# Antibody loop changes against ferrous iron transport protein A

Target, bacterial ferrous iron transport protein A: MTPLSNLPAGKSCIVQQLNGGHGFAARLAVLGFTVGTEITIIQNYGHGPVLVNIRGARVALGRGEATKIQVNPS

Starting antibody Fv: VH: QVQLVQSGAEVKKPGASVKVSCRASGYTFTDYAMHWVRQAPGQGLEWMGWSLPKYDMTNYTQKFQGRVTLTTDTSINTAYMELSRLRPDDTAVYYCARGSPIKDNLGPMGPWGQGTLVTVSS VL: QSVLTQPPSASGSPGQSVTISCTGTSNDDDDDGGVSWYQHHPGKAPKLMIYEDSKRPSGVPDRFSGSKSGNTASLTVSGLQAEDEADYYCNSLGFLKRIVFGGGTKLTVL

Folding the sequences together gives this model.
């Protein structure tokens, strides 16, 4: 598994683990960031925000937030 | 050169809605975040939300979720903020502000629009 | 409720230096970057004075400086002038790139 922040635009992946403590994980889980959920990268330039599609919603993540989301590339 | 021009002042009754426009010029509208910030009398600046026109994405403070709608019309470089179910404590000056490029950082805001006074009274 | 805490007021005499603090909470898991500072004169739009903790936009005098240590950011106005009398707000990005403003500091020039 790899941090979500490592994947380029257009790549899909599956959530495996959320790092960053219990409060962070709980808040992201409400938005659908749960184990087994598919994410598609909309924008990732290696800096700045990581924009993703998850469960049909478009979400902007801080780079540190995206790094705390561990995924398996599809 | 970069300008944000907002619609004029509005007077509303409680329960109504208001839609404030912000016409942008002098830059590539779709490349930058657009923020909405308000200031009620005697209060500080309160961030309401942002729009990312390139991706038709929005985000809001939880306080305004369910009452605020942020939209953009890229054909006329205009952002809109609509606030519904108005209450007297929604009386404020409402500002649009250009953020940073969407590819970089969404945060630092400038330039700002001139502000739109919305007065909510019975 | 605010996650960025500023003193409600500050004051100084012309020519002196004034420092305004901005303290963040530790309960956000965001690692999003720098603090920005805005000057707001009543009746006008806010103006960006500092971004990314310490950078000045073009046209902002170098007597305005910013710094950050730990979870506290500071705005220092040196060589205080009458036109510096305004409200000053810190701000940063929080969870999911949402903006957080401090409560504001009213700077009075005596």
């Amino acid at each position: 598994m790899t941090p979500l922040s490592n994947l380029p635009a257009g790549k899909s992946c599956i959530v495996q683990q959320l790092n960053g403590g219990h409060g962070f994980a709980a808040r992201l889980a409400v938005l659908g960031f749960t184990v087994g959920t598919e994410i598609t990268i909309i924008q990732n330039y290696g800096h700045g925000p990581v924009l993703v599609n998850i469960r049909g919603a478009r979400v902007a993540l801080g780079r540190g937030e995206a790094t705390k989301i561990q995924v398996n590339p599809s | 050169q970069v300008q944000l021009v907002q619609s004029g002042a509005e007077v509303k009754k409680p329960g109504a809605s208001v839609k404030v426009s912000c016409r942008a010029s002098g830059y590539t509208f779709t490349d930058y975040a657009m923020h909405w910030v308000r200031q009620a009398p005697g209060q500080g600046l309160e961030w309401m939300g942002w729009s990312l026109p390139k991706y038709d994405m929005t985000n809001y403070t939880q306080k305004f979720q369910g009452r605020v709608t942020l939209t953009t019309d890229t054909s006329i470089n205009t952002a809109y903020m609509e606030l519904s179910r108005l209450r007297p404590d929604d009386t404020a000056v409402y500002y649009c502000a250009r953020g940073s490029p969407i590819k970089d950082n969404l945060g630092p805001m400038g330039p700002w629009g001139q502000g739109t006074l919305v007065t909510v009274s019975s | 409720q605010s996650v960025l805490t500023q003193p409600p007021s500050a004051s100084g005499s012309p020519g002196q230096s004034v420092t305004i603090s901005c303290t963040g909470t530790s309960n956000d898991d965001d690692d999003d970057g720098g603090v920005s500072w805005y000057q707001h004169h009543p009746g006008k739009a806010p103006k960006l004075m500092i971004y990314e903790d310490s950078k000045r936009p073009s046209g902002v005098p170098d007597r305005f400086s910013g710094s950050k240590s730990g979870n506290t950011a500071s705005l220092t106005v040196s060589g205080l002038q009458a036109e510096d009398e305004a409200d000053y707000y810190c701000n940063s990005l929080g969870f999911l790139k949402r903006i957080v403003f401090g409560g504001g500091t009213k700077l009075t020039v005596l």

The site spans a helical face (Phe24, Arg27, Leu28, Glu65, Lys68), strands (Gln43, Leu51, Arg58 to Leu61) and adjoining loops (Tyr45, Pro49, Gly62). Target residues have no prefix, while H: and L: mark the antibody's heavy and light chains, each numbered sequentially. All structures and binding effects here are computed predictions, not measurements.

## Trial 1: H:Y55L/L:D30Y/L:F95Y

These changes are predicted to make the binder far less potent than the parent sequence, here the starting design. In CDR-H2, H:Tyr55 lies against Ile42, Gln43 and Leu51 and hydrogen-bonds to Gln43; leucine keeps only the backbone bond to Arg58. In CDR-L3, L:Phe95 touches Phe24, Arg27 and Leu28, but tyrosine retains only Arg27. In CDR-L1, L:Tyr30 removes a like charge near Glu65 and grazes Gly64. Lost packing may be the cost.

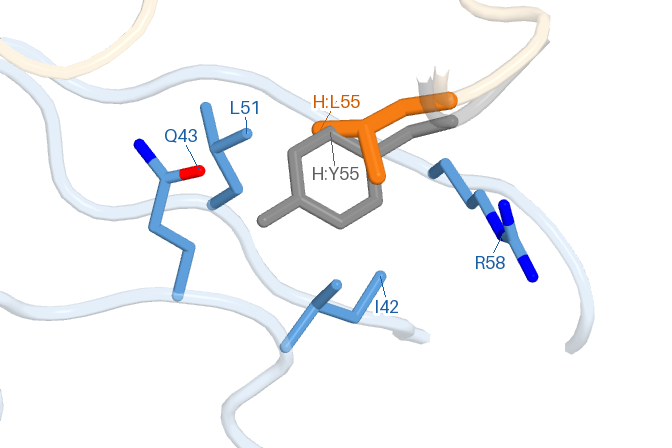
H:Y55L beside Ile42, Gln43, Leu51 and Arg58, with the old side chain gray, the new one orange and target residues blue. In every panel, a dashed line is a polar contact in that particular model; the text counts only contacts that most of the models share.

## Trial 2: H:D56E/L:L93P

The predicted takeaway for this pair: binding improves, and both changes enter the parent sequence. Neither position, in CDR-H2 and CDR-L3 respectively, steadily touches the target before or after, so contacts do not explain the gain.

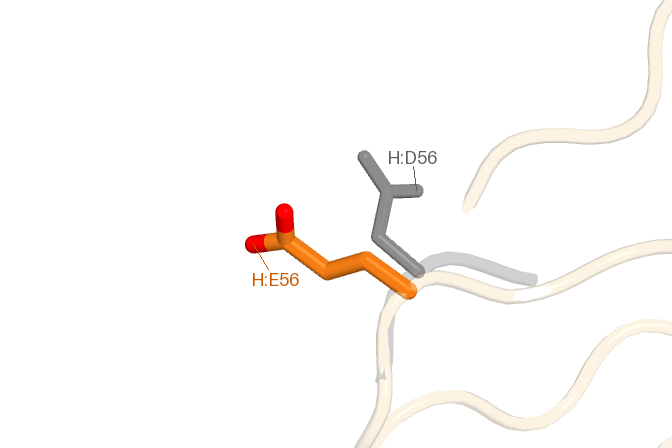
H:D56E, with no target residue close enough to draw.

## Trial 3: L:F95W

Computed binding strength for L:F95W seems far lower than for the parent sequence. Phenylalanine rests against Phe24, Arg27, Leu28 and Leu31. Tryptophan sits instead by Pro49 and Gly62, and H:Leu106 loses Pro49. The larger ring probably fits the mostly hydrophobic helical patch poorly.

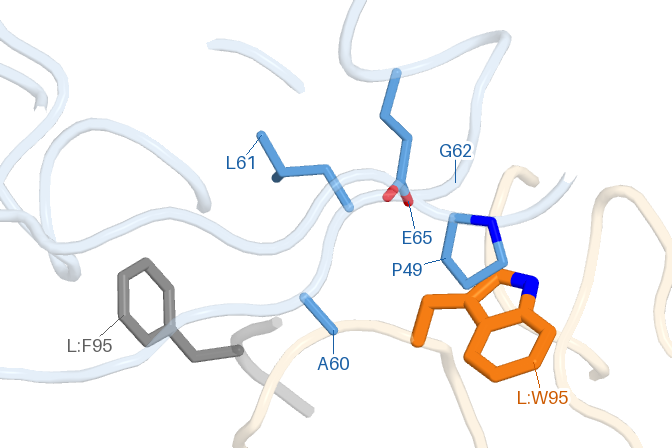
L:F95W near Pro49, Ala60, Leu61, Gly62 and Glu65, with the old binder overlaid on the new pose.

## Trial 4: L:D28P

L:D28P is expected to make the binder more potent and is carried forward. The aspartate has no steady contact, and proline only brushes Lys68, but its CDR-L1 neighbors engage. L:Asn27 hydrogen-bonds to Glu65, L:Asp29 pairs backbone to backbone with Glu65, and L:Asp30 meets Gly62. Proline's restricted backbone may hold the loop in a suitable shape.

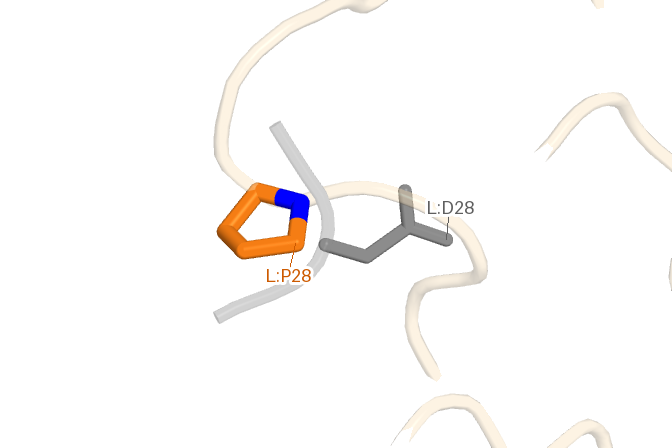
L:D28P, with no target residue within drawing range.

## Trial 5: H:N105R/L:N27Y/L:D29N

The modelled takeaway here: binding deteriorates sharply. The pose shifts. L:Tyr27 trades the Glu65 hydrogen bond for contact with Arg27. L:Asn29 only skims Arg27, giving up Phe24, the Glu65 backbone bond and a salt bridge to Lys68, while L:Asp30 leaves Gly62 and Gly64. In CDR-H3, H:Arg105 loses asparagine's faint touch on Pro49. Disruption of CDR-L1's polar network is a plausible cause.

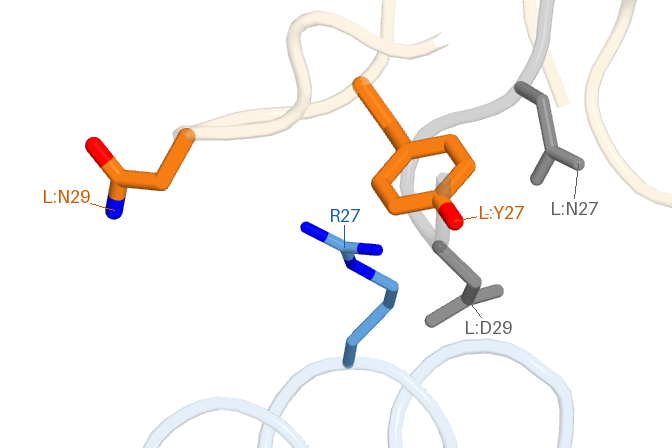
L:D29N and L:N27Y near Arg27, with the old binder overlaid on the new pose.

## Trial 6: L:D29E

Predicted binding strength for L:D29E seems about level with the parent sequence, which keeps aspartate. Glutamate preserves the Phe24 contact and Lys68 salt bridge, and exchanges the Glu65 backbone bond for hydrogen bonds to Gly21 and Lys68. Either acid appears to suit the neighboring lysine.

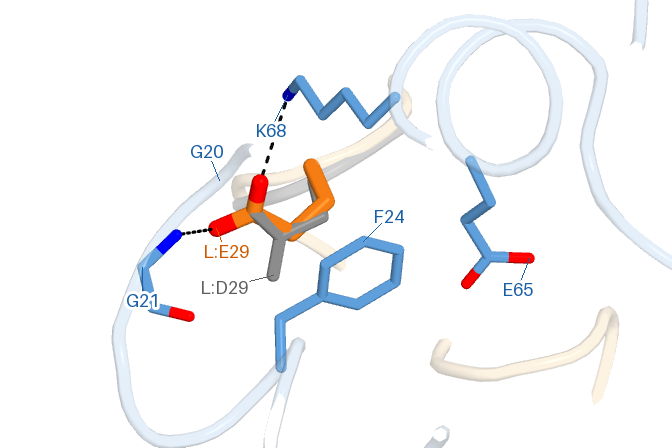
L:D29E among Gly20, Gly21, Phe24, Glu65 and Lys68.

## Trial 7: H:M57F/H:K103G

This pair is predicted to leave the binder far less potent. In CDR-H2, H:Met57 spans Leu51, Arg58, Val59 and Ala60; phenylalanine gains Ile42 but loses Ala60. In CDR-H3, H:Gly103 replaces lysine's Tyr45 contact with a backbone bond to His47. A rigid ring may follow the strands less well than methionine, though neither change is isolated.

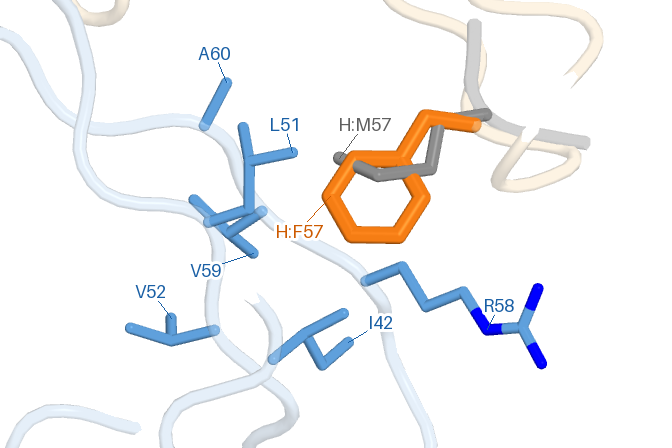
H:M57F beside Ile42, Leu51, Val52, Arg58, Val59 and Ala60.

## Trial 8: H:L52W/H:K103H/L:D30N

The computed takeaway for this combination: binding falls steeply. In CDR-H2, H:Leu52 contacts Leu51, whereas tryptophan only grazes Pro49. H:His103 loses Tyr45, and L:Asn30 leaves Gly62, Gly64 and Glu65 for a faint touch on Lys68. New contacts from H:Asp104 to Gly48 and Pro49 apparently cannot compensate.

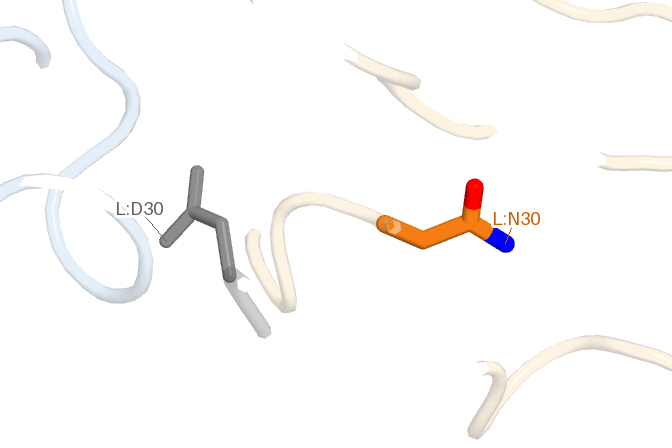
L:D30N, with the old binder overlaid on the new pose and no target residue near enough to draw.

## Trial 9: H:M57V/L:G94N/L:F95I

Modelled binding strength for this variant seems far lower than for the parent sequence. Its placement is too uncertain to read contacts. The changes shorten H:Met57 on the strands, remove the L:Phe95 ring from the helical patch and enlarge L:Gly94 near Glu65; any could contribute.

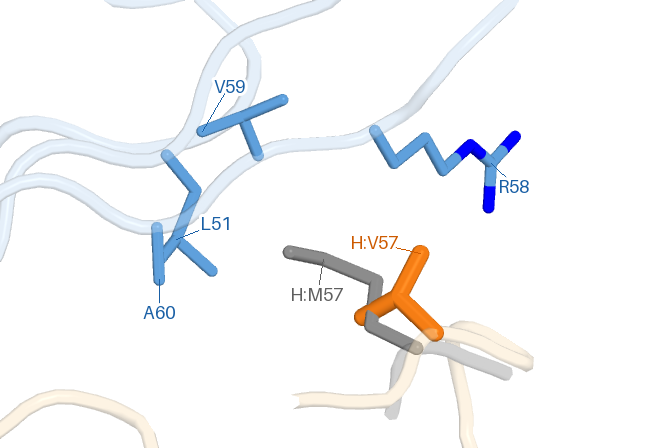
H:M57V by Leu51, Arg58, Val59 and Ala60, with the variant overlaid on the earlier design's pose.

## Trial 10: H:M57V/H:K103G/L:K97A

These changes are expected to make the binder less potent. H:Val57 keeps only Arg58 of methionine's partners, and H:Gly103 again swaps Tyr45 for His47. In CDR-L3, L:Lys97 contacts Leu61 and Gly62, but alanine merely brushes Glu65, and L:Leu96 loses Val59. Shorter side chains probably leave the strands poorly covered.

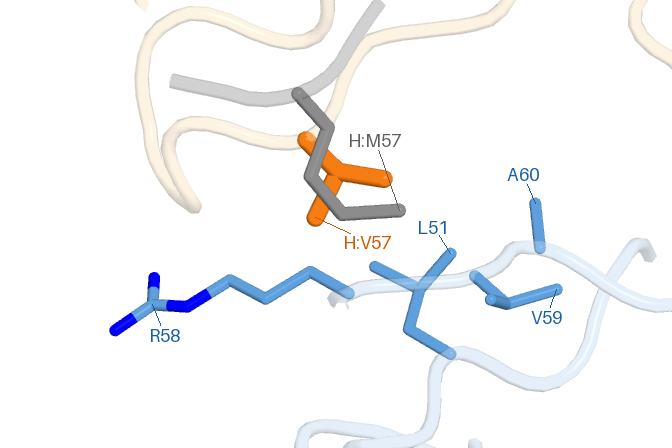
H:M57V beside Leu51, Arg58, Val59 and Ala60.

## Trial 11: H:L52F/H:I102R/L:K97G

The predicted takeaway for this set: binding deteriorates greatly. No reliable arrangement emerges, so the cause stays open. In the parent sequence, H:Leu52 meets Leu51, the H:Ile102 backbone bonds to Gln43, and L:Lys97 lies along Leu61 and Gly62.

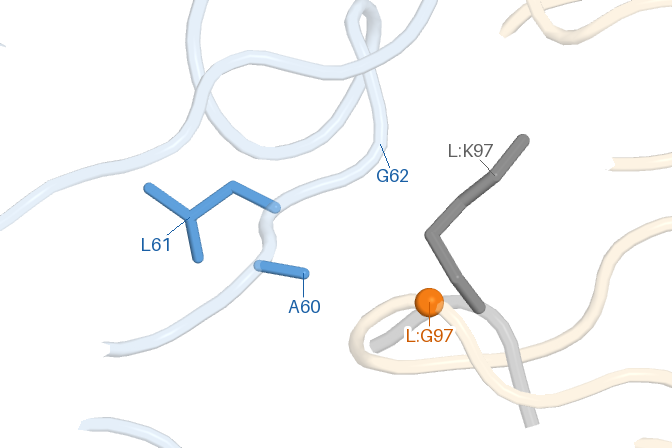
L:K97G near Ala60, Leu61 and Gly62.

## Trial 12: H:L52K

Computed binding strength for H:L52K seems far below that of the parent sequence. Leucine's contact with Leu51 gives way to glancing touches on Gln43, Pro49 and Leu51. H:Leu106 loses Pro49, although L:Lys97 reaches it and L:Asp29 gains a salt bridge to Arg27. A compact hydrophobic residue likely suits this spot better than a long, charged one.

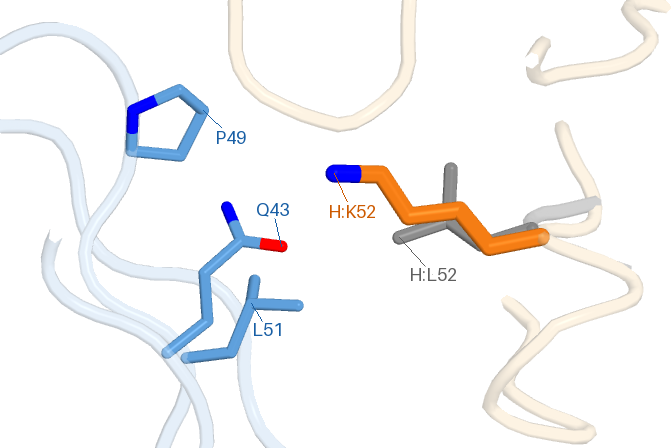
H:L52K beside Gln43, Pro49 and Leu51.

## Trial 13: H:Y55S/H:N105K/L:N27G

This combination is predicted to make the binder far less potent. Its position on the target is unresolved. Serine removes the ring by Ile42, Gln43 and Leu51, glycine removes a hydrogen-bonding partner for Glu65, and lysine adds charge near Pro49, but their effects cannot be separated.

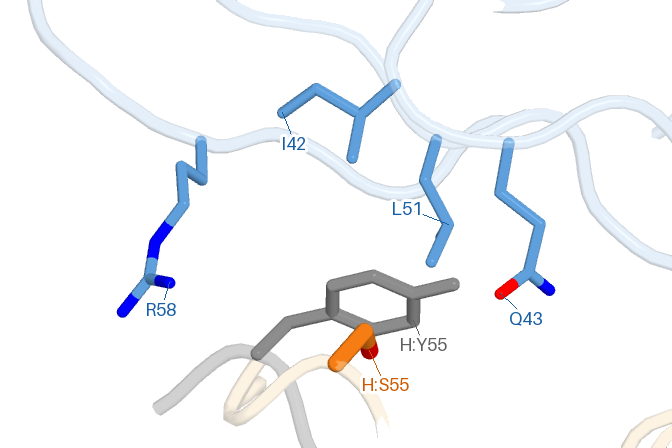
H:Y55S near Ile42, Gln43, Leu51 and Arg58.

## Trial 14: H:Y55E/H:K103G/L:K97Q

The modelled takeaway for this trio: binding improves, and all three changes join the parent sequence. H:Glu55 gives up Ile42 and Gln43 but keeps Leu51 and the backbone bond to Arg58. H:Gly103 only skims the Tyr45 loop, and L:Gln97 moves from Leu61 and Gly62 to Pro49, which H:Leu106 leaves. The contacts offer no clear explanation. Reduced positive charge near a site bearing arginines might help, though no salt bridge from H:Glu55 appears.

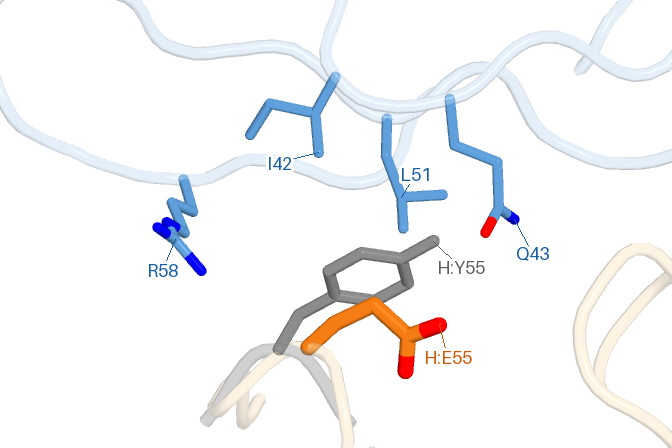
H:Y55E beside Ile42, Gln43, Leu51 and Arg58.

## Trial 15: L:D30N

Predicted binding strength for L:D30N seems lower than for the parent sequence, so aspartate stays. Asparagine keeps the Gly62 and Gly64 contacts and the hydrogen bond to the Gly64 backbone, while removing the like charge near Glu65. Contacts therefore do not explain the loss, although a charged acceptor may make a stronger hydrogen bond.

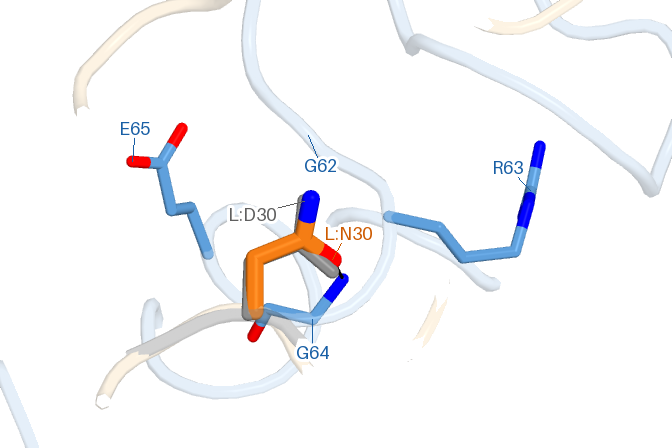
L:D30N among Gly62, Arg63, Gly64 and Glu65.

## What the target wants

The best design carries H:Y55E/H:D56E/H:K103G/L:D28P/L:L93P/L:K97Q. It is predicted to bind far better than the start, with a confidently modelled interface.

Final sequence: VH: QVQLVQSGAEVKKPGASVKVSCRASGYTFTDYAMHWVRQAPGQGLEWMGWSLPKEEMTNYTQKFQGRVTLTTDTSINTAYMELSRLRPDDTAVYYCARGSPIGDNLGPMGPWGQGTLVTVSS VL: QSVLTQPPSASGSPGQSVTISCTGTSNPDDDDGGVSWYQHHPGKAPKLMIYEDSKRPSGVPDRFSGSKSGNTASLTVSGLQAEDEADYYCNSPGFLQRIVFGGGTKLTVL

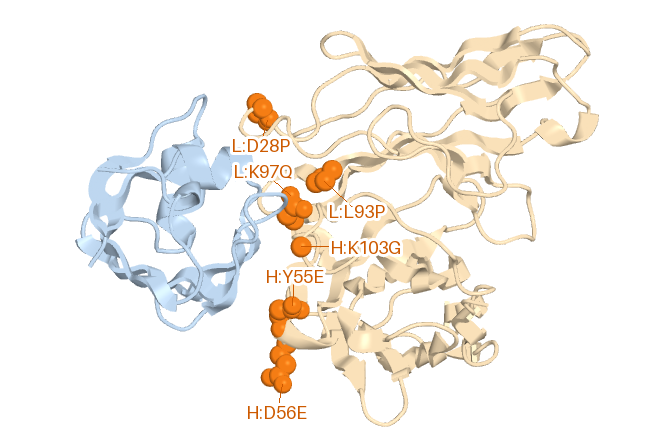
The whole final complex, with the target pale blue, the binder pale orange and side chains that differ from the start as orange spheres.

On the strands, the predictions favor H:Trp50 against Ala60, flexible, hydrophobic H:Met57 across Leu51 and Arg58 to Ala60, and L:Leu96 against Val59. They also favor retaining H:Leu52, although it has no steady contact in the final model. Position H:55 keeps its backbone bond to Arg58 without needing a ring: glutamate there is favored in company with H:Gly103 and L:Gln97.

On the helical face, the predictions favor phenylalanine at L:95 and a polar CDR-L1: L:Asn27 bonding to Glu65, proline at L:28, either acid at L:29 for Lys68, and L:Asp30 at the Gly64 backbone.

Taken singly, tryptophan at L:95, lysine at H:52 and asparagine at L:30 are all predicted to weaken binding. Replacing H:Met57 or L:Asn27, or putting an aromatic ring at H:52, also looks unfavorable, though that evidence comes only from combined changes.